# Reading a binder's interface with a serine hydrolase

A tyrosine on a helix, offering both an aromatic ring and a hydrogen-bonding hydroxyl, is the most distinctive residue of this site. The target is a serine hydrolase family protein from Pasteurellaceae, possibly just one domain of it, and its partner is a 94-residue minibinder. Every structure and binding effect described here comes from computation, not measurement.

Target sequence: MRKQLYITHGYTANSQSHWFQWLKNQLIPHQIHTNIFDMPDSSKPNPQIWLAHHQTYINQCDENTVFIGHSLGCIATLRYLQRQKKKIKGLILVAGFDEPLDNLPELTSFTLQRIYYPELIANIPQRIVIGSSNDEVVAPKYTQKLAANLQASYLTVENAGHFLARQGFTEFPLLLKECLNIFNG

Starting binder sequence: MTKSIKLVDLDGKLLETVTTPEEGIYKVFLFPGSEGSVEFDLYTVSTFSEAVKIVKEALEKYPDVNVVLLRIKGNKSEVLAAVNSKDVKIKGEQ

All mutations are in the binder. Each mutant is built on the running best and compared with it, beginning with the starting design.

## The strands facing the target's helix

Asn75Lys changes a loop residue that grazes target Tyr57, and Val79Tyr a strand 6 residue resting on target Ile49. Which is predicted to bind more strongly, this double mutant or the running best?

Result: The mutant appears stronger, and both mutations are carried forward. Lys75 still only grazes Tyr57, while Tyr79 packs against target Pro40, Ile49 and His53 and hydrogen-bonds to His53. Binder Ser77 switches its hydrogen bond from His53 to Tyr57, and binder Lys76 loses its backbone bond to Tyr57. The ring's reach plausibly helps, but this pair cannot apportion the credit.

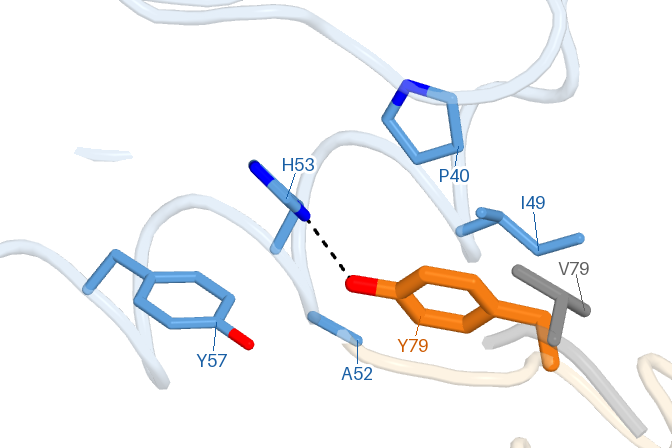
Val79Tyr, with the old side chain gray, the new one orange, and target Pro40, Ile49, Ala52, His53 and Tyr57 blue. These views use one predicted model apiece and draw its polar contacts as dashes; the text follows the consensus of the predictions, so the two can differ.

Binder Phe31, on strand 3, lies against target Gln48, Leu51 and Ala52. Would Phe31Pro be worth keeping for binding?

Result: No, predicted binding declines sharply, and the mutant cannot be placed reliably on the target. Proline removes both the aromatic ring and a backbone NH, so packing and strand geometry may both suffer.

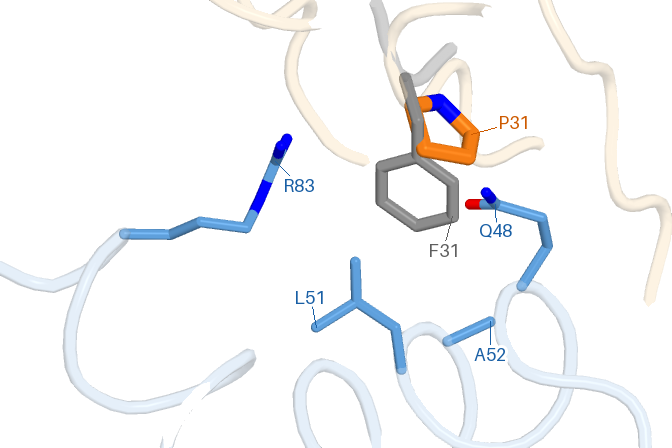
Phe31Pro with target Gln48, Leu51, Ala52 and Arg83.

Binder Val68, on strand 5, contacts target Gln48 and Ala52. Does Val68Asn weaken binding?

Result: Yes, greatly, by prediction, and no dependable pose emerges. Asparagine probably suits the methyl group of Ala52 poorly, and it favors strands less than valine does.

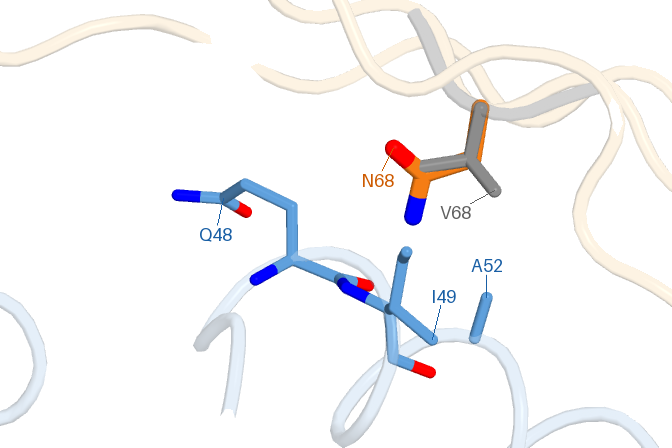
Val68Asn laid onto the earlier pose, with target Gln48, Ile49 and Ala52.

Binder Ser77, on strand 6, packs against target Tyr57 and makes hydrogen bonds to it, including through backbone. Rank Ser77Thr against the running best: which should bind more strongly?

Result: The mutant is predicted to be stronger and becomes the running best. Thr77 keeps the packing and a hydrogen bond, though the backbone bond goes. Threonine retains the hydroxyl while adding a methyl branch that may steady the strand.

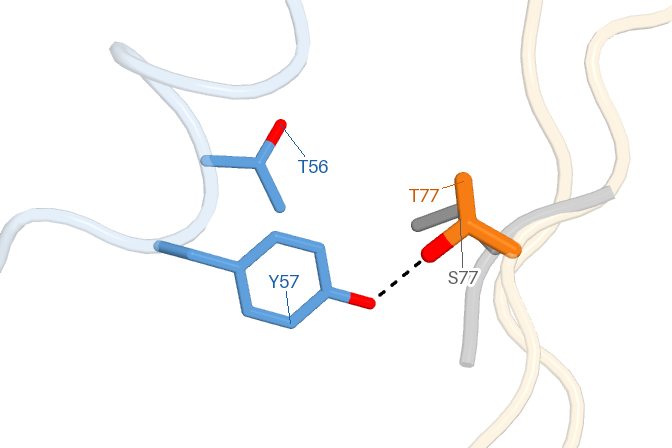
Ser77Thr with target Thr56 and Tyr57.

Binder Ile72, on strand 5, only brushes target Thr56. If Ile72Pro were adopted, would binding benefit?

Result: No, computed binding falls steeply, and the docking becomes uncertain. So light a contact does not explain the loss, which may depend on the rest of the design.

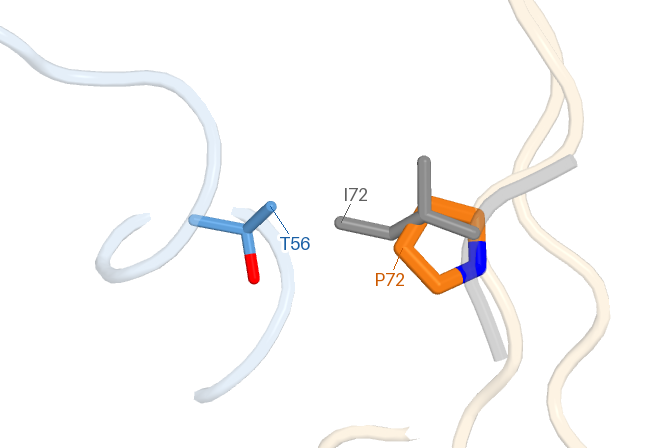
Ile72Pro beside target Thr56.

## Strand 6 and its surroundings

Binder Ala82, on strand 6, sits against target Ile49. Does Ala82Phe weaken binding?

Result: No, it is predicted to strengthen it, and the mutation stays. Phe82 covers target Asn46 as well as Ile49, and the pose shifts. Binder Gly36 gains a backbone hydrogen bond to target Arg79, and binder Val38 packs against target Leu51 and Arg79. Meanwhile binder Phe31 leaves Leu51 and Ala52, and binder Asn66 stops packing on Gln48. The gain may reflect both the larger nonpolar surface and the newly engaged loop.

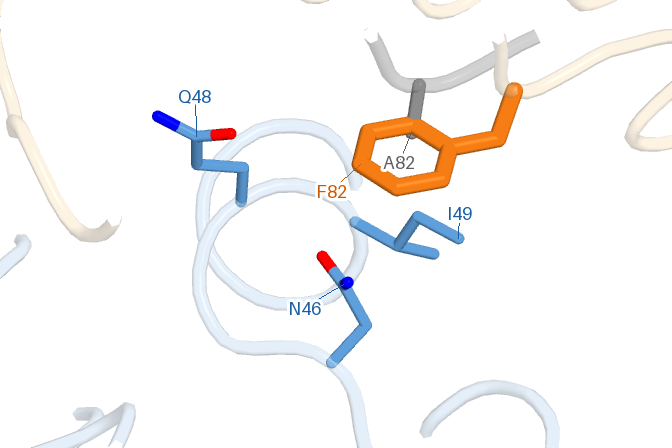
Ala82Phe with target Asn46, Gln48 and Ile49.

Lys27Gln alters a strand 3 residue lying on target Thr56. It comes with Tyr79Leu, replacing the ring that meets target Pro40, Ile49 and His53. Does this mutant or the running best bind more strongly?

Result: The running best, by a wide predicted margin. Gln27 hydrogen-bonds to Thr56, and binder Lys75 and Lys76 gain backbone bonds to target Tyr57, but Leu79 scarcely reaches Ile49. Losing the tyrosine's contacts is a likely cause, though the two mutations are not separated.

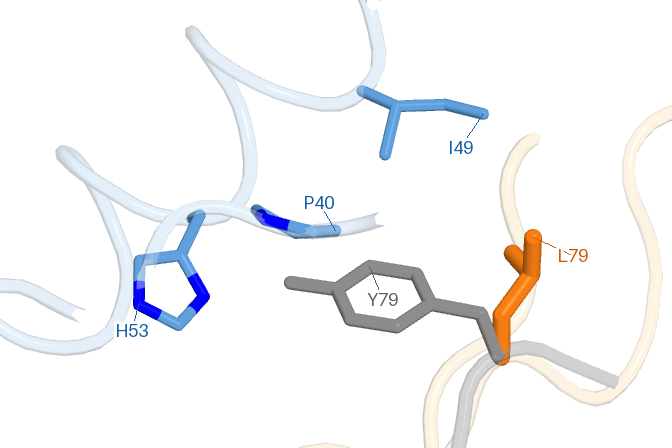
Tyr79Leu with target Pro40, Ile49 and His53.

Tyr79Val alone returns the original residue to the position contacting target Pro40, Ile49 and His53. Would it be worth adopting?

Result: No, predicted binding drops heavily, with no trustworthy pose. This isolates the value of Tyr79. Valine, like leucine, lacks the ring and hydroxyl that appear to suit this partly nonpolar, partly polar patch.

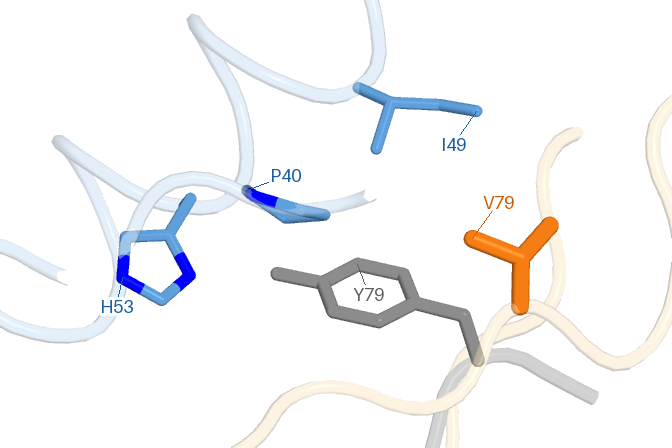
Tyr79Val with target Pro40, Ile49 and His53.

Binder Thr77 rests on target Tyr57 and hydrogen-bonds to it. Does Thr77Arg weaken binding?

Result: Yes, severely in the prediction, which gives no clear placement. Serine and threonine both fit here, suggesting that a short hydroxyl side chain suits a space where long, charged arginine does not.

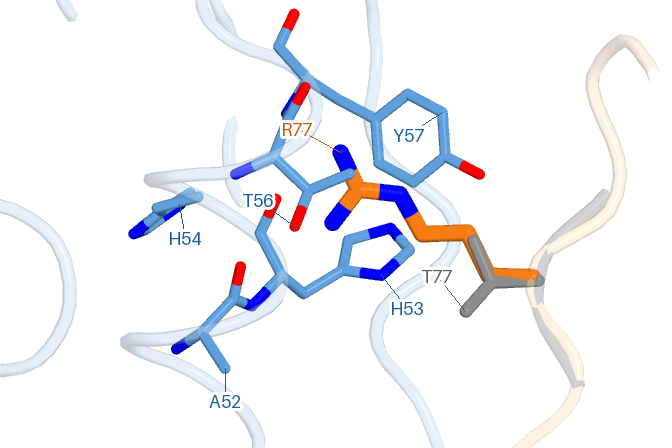
Thr77Arg laid onto the earlier pose, with target Ala52, His53, His54, Thr56 and Tyr57.

## The loops and the neighboring strand

Binder Phe40, in a loop, packs against target Leu51, Gln55 and Arg83, with a backbone hydrogen bond to Arg83. How does Phe40Asn rank against the running best?

Result: The running best is expected to bind far more strongly. Asn40 holds no lasting contact, and the pose shifts. Binder Phe31 moves onto Leu51, Ala52 and Arg83, while binder Gly36 and Val38 lose their hold on target Arg79, and Val38 leaves Leu51. The ring of Phe40 probably anchors the whole loop.

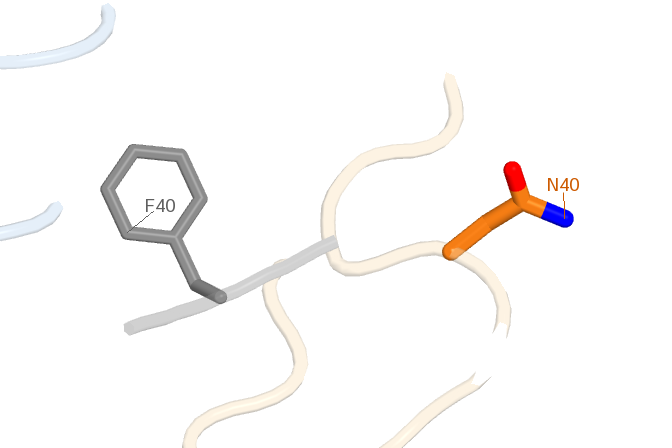
Phe40Asn, with the old binder laid onto the new pose and no target residue near enough to draw.

Binder Lys75 makes only glancing contact with target Tyr57. Would restoring the original residue, Lys75Asn, be worthwhile?

Result: No, computed binding declines greatly. Asn75 grazes Tyr57 just as lysine does, so the contacts offer no explanation. Still, both halves of the Asn75Lys and Val79Tyr pair now prove to matter in the predictions.

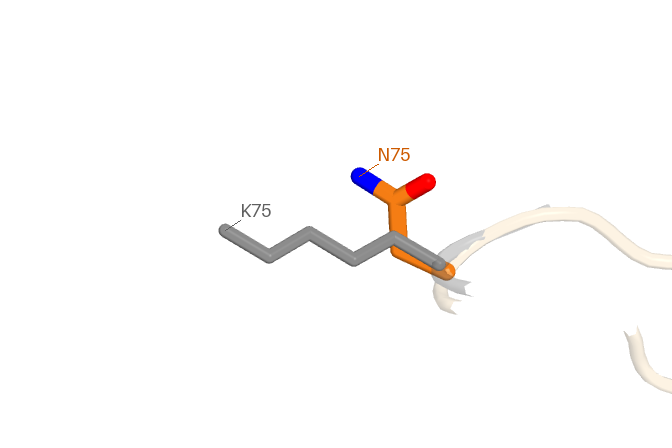
Lys75Asn, with no target residue close enough to be shown.

Binder Gly36, in a loop, makes a backbone hydrogen bond to target Arg79. Does Gly36Ser weaken binding?

Result: Yes, the predicted loss is large. The mutant has no reliable pose, so its contacts cannot tell us why.

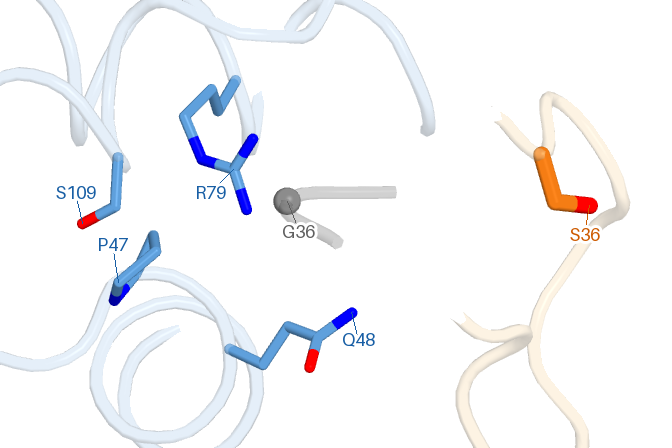
Gly36Ser laid onto the earlier pose, with target Pro47, Gln48, Arg79 and Ser109.

Lys27Gly and Phe29Arg both alter strand 3, where Lys27 lies on target Thr56 and Phe29 on target Ala52 and Gln55. Which binds more strongly, the double mutant or the running best?

Result: The running best is predicted to be much stronger, and the mutant's placement is unresolved. Glycine removes a packing side chain and may loosen the strand, while arginine brings charge to a spot beside nonpolar Ala52. Either or both could be responsible.

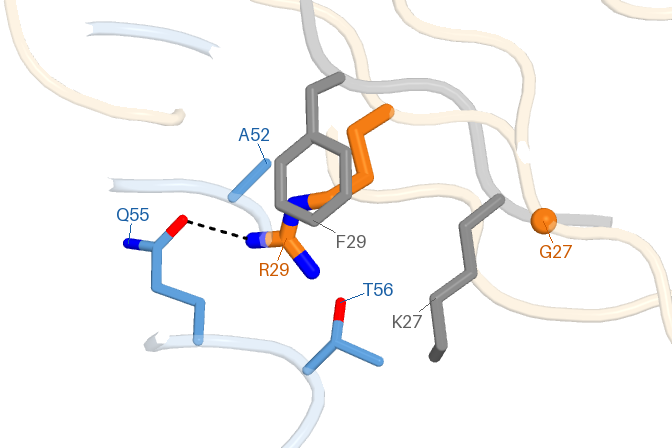
Phe29Arg and Lys27Gly with target Ala52, Gln55 and Thr56.

Return to binder Gly36 and its backbone bond to target Arg79. If Gly36Ile were adopted, would it be worth keeping?

Result: Not especially; predicted binding barely changes, and glycine stays. Ile36 preserves the bond and adds packing against target Ser109 and Leu112. Since isoleucine fits, lack of room is an unlikely explanation for the serine result. A nonpolar side chain may simply suit this spot better than a polar one.

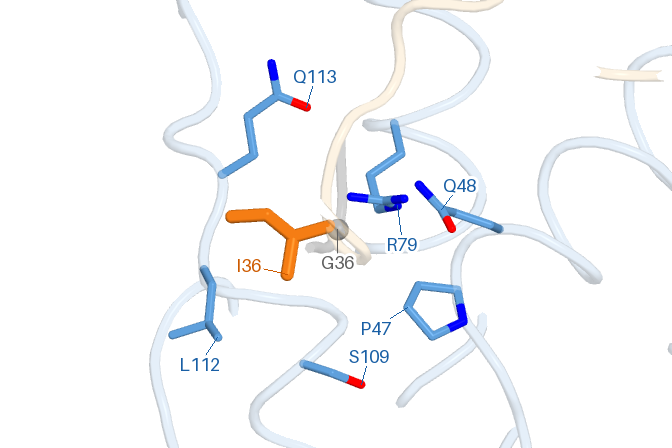
Gly36Ile with target Pro47, Gln48, Arg79, Ser109, Leu112 and Gln113.

## The edges of the interface

Binder Leu42, on strand 4, has no persistent contact with the target. Does Leu42Glu weaken binding?

Result: No, modelled binding strengthens, and this mutant becomes the running best. Glu42 hydrogen-bonds to target Gln55. Binder Pro32 also gains a backbone bond to target Gln48, while binder Val38 stops packing against target Gln113. A carboxylate can accept a hydrogen bond from glutamine's amide, which likely puts an idle position to use.

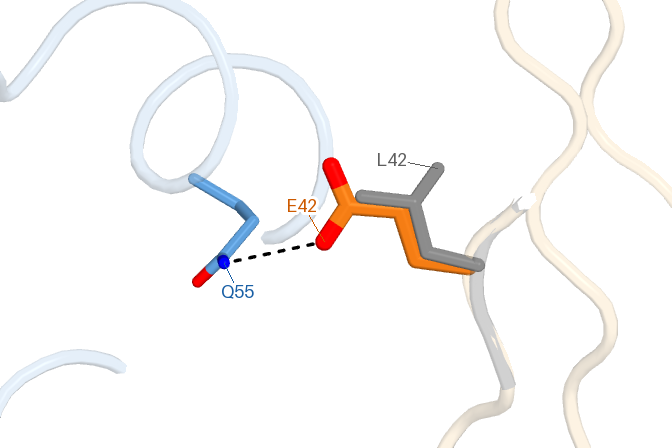
Leu42Glu beside target Gln55.

Binder Ile72 now packs against target Thr56. Rank Ile72Pro against the present running best: which binds more strongly?

Result: Neither; they look equivalent in the prediction, and isoleucine remains. Pro72 also packs on Thr56, while binder Val38 gains a backbone bond to target Arg83 and packing against Gln113. The same mutation was very costly before Ala82Phe and Leu42Glu, so the revised interface may accommodate it better.

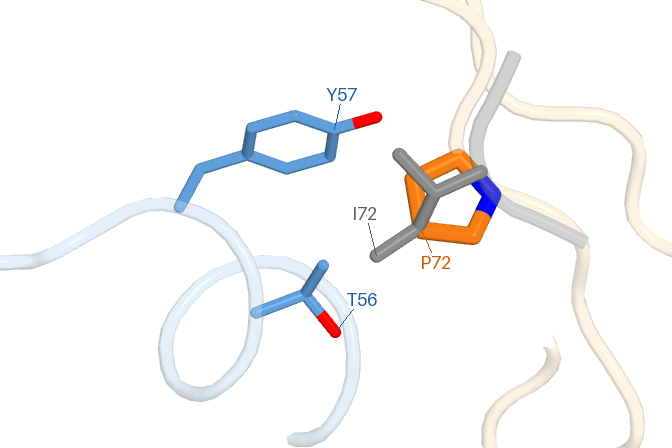
Ile72Pro with target Thr56 and Tyr57.

Binder Glu39, in a loop, just skims target Arg83. Would Glu39Asp be worth keeping?

Result: Not particularly; computed binding is about the same, and glutamate is retained. Asp39 also only skims Arg83. Binder Ser37 gains a backbone bond to target Gln48 as Pro32 loses its own, and Val38 packs against target Gln113. Shortening a barely engaged acid probably matters little.

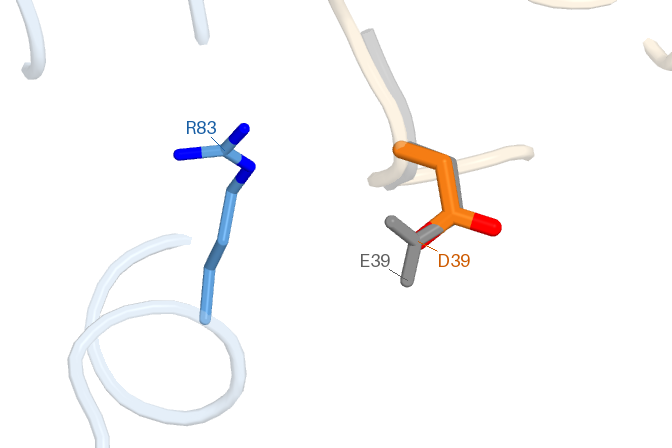
Glu39Asp beside target Arg83.

Val38Asp changes a loop residue that packs against target Leu51 and Arg79 and bonds through its backbone to Gln113. Phe82Lys replaces the ring covering target Asn46 and Ile49. Do they together weaken binding?

Result: Yes, they are predicted to weaken it greatly. Asp38 leaves Leu51 and Arg79, instead hydrogen-bonding to target Gln82 and, through backbone, Arg83, and packing against Arg83 and Gln113. Lys82 keeps only Ile49. Binder Asn66 regains packing on target Gln48, while Pro32 loses its bond there. Charged groups probably replace nonpolar packing poorly, though neither mutation can be blamed alone.

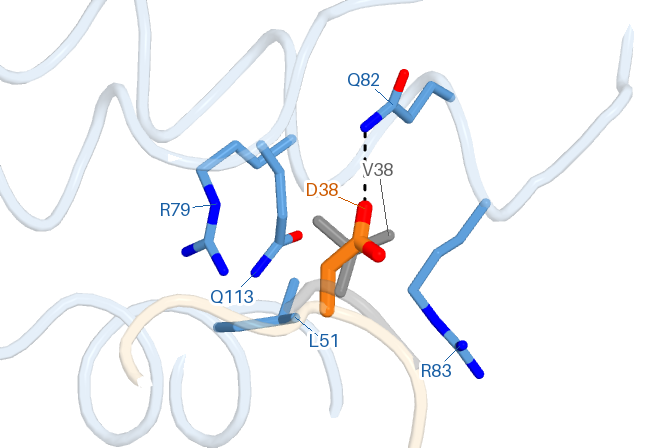
Val38Asp with target Leu51, Arg79, Gln82, Arg83 and Gln113.

## What the target asks of a binder

The overall best carries Leu42Glu, Asn75Lys, Ser77Thr, Val79Tyr and Ala82Phe. It is predicted to bind far better than the starting design, with a confidently modelled interface.

Final binder sequence: MTKSIKLVDLDGKLLETVTTPEEGIYKVFLFPGSEGSVEFDEYTVSTFSEAVKIVKEALEKYPDVNVVLLRIKGKKTEYLAFVNSKDVKIKGEQ

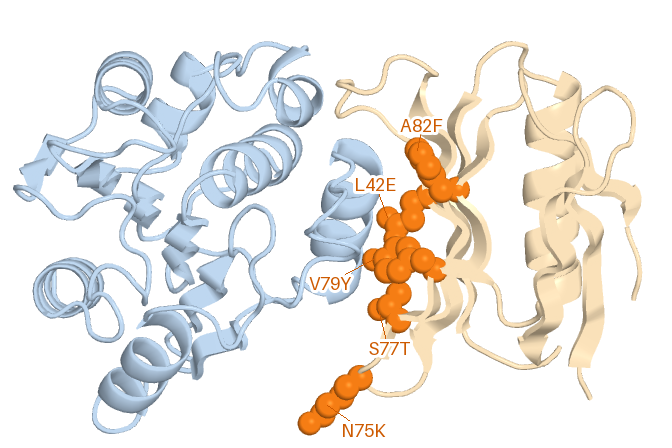
The whole final complex, with the target pale blue, the binder pale orange, and side chains that differ from the start as orange spheres.

The predictions favor aromatic rings at the main packing sites: binder Tyr79 on target Pro40, Ile49 and His53, Phe82 on Asn46 and Ile49, and Phe40 on Leu51, Gln55 and Arg83. Binder Phe29 and Phe31 line the same helix, with Phe29 tested only in a pair.

Among polar residues, they favor a short hydroxyl side chain, preferably threonine, at binder position 77 for target Tyr57, and glutamate at 42 for target Gln55. Lysine is preferred to asparagine at 75, for reasons the contacts leave open. The binder's loop holds target Arg79 through the backbone of position 36, where glycine or isoleucine serves, and through nonpolar Val38.

The predictions argue against smaller aliphatic residues at binder position 79, asparagine at 40 or 68, arginine at 77, serine at 36, proline at 31, and charges at 38 and 82 together. Position 39 accepts either acid, while tolerance of proline at 72 depends on the surrounding design.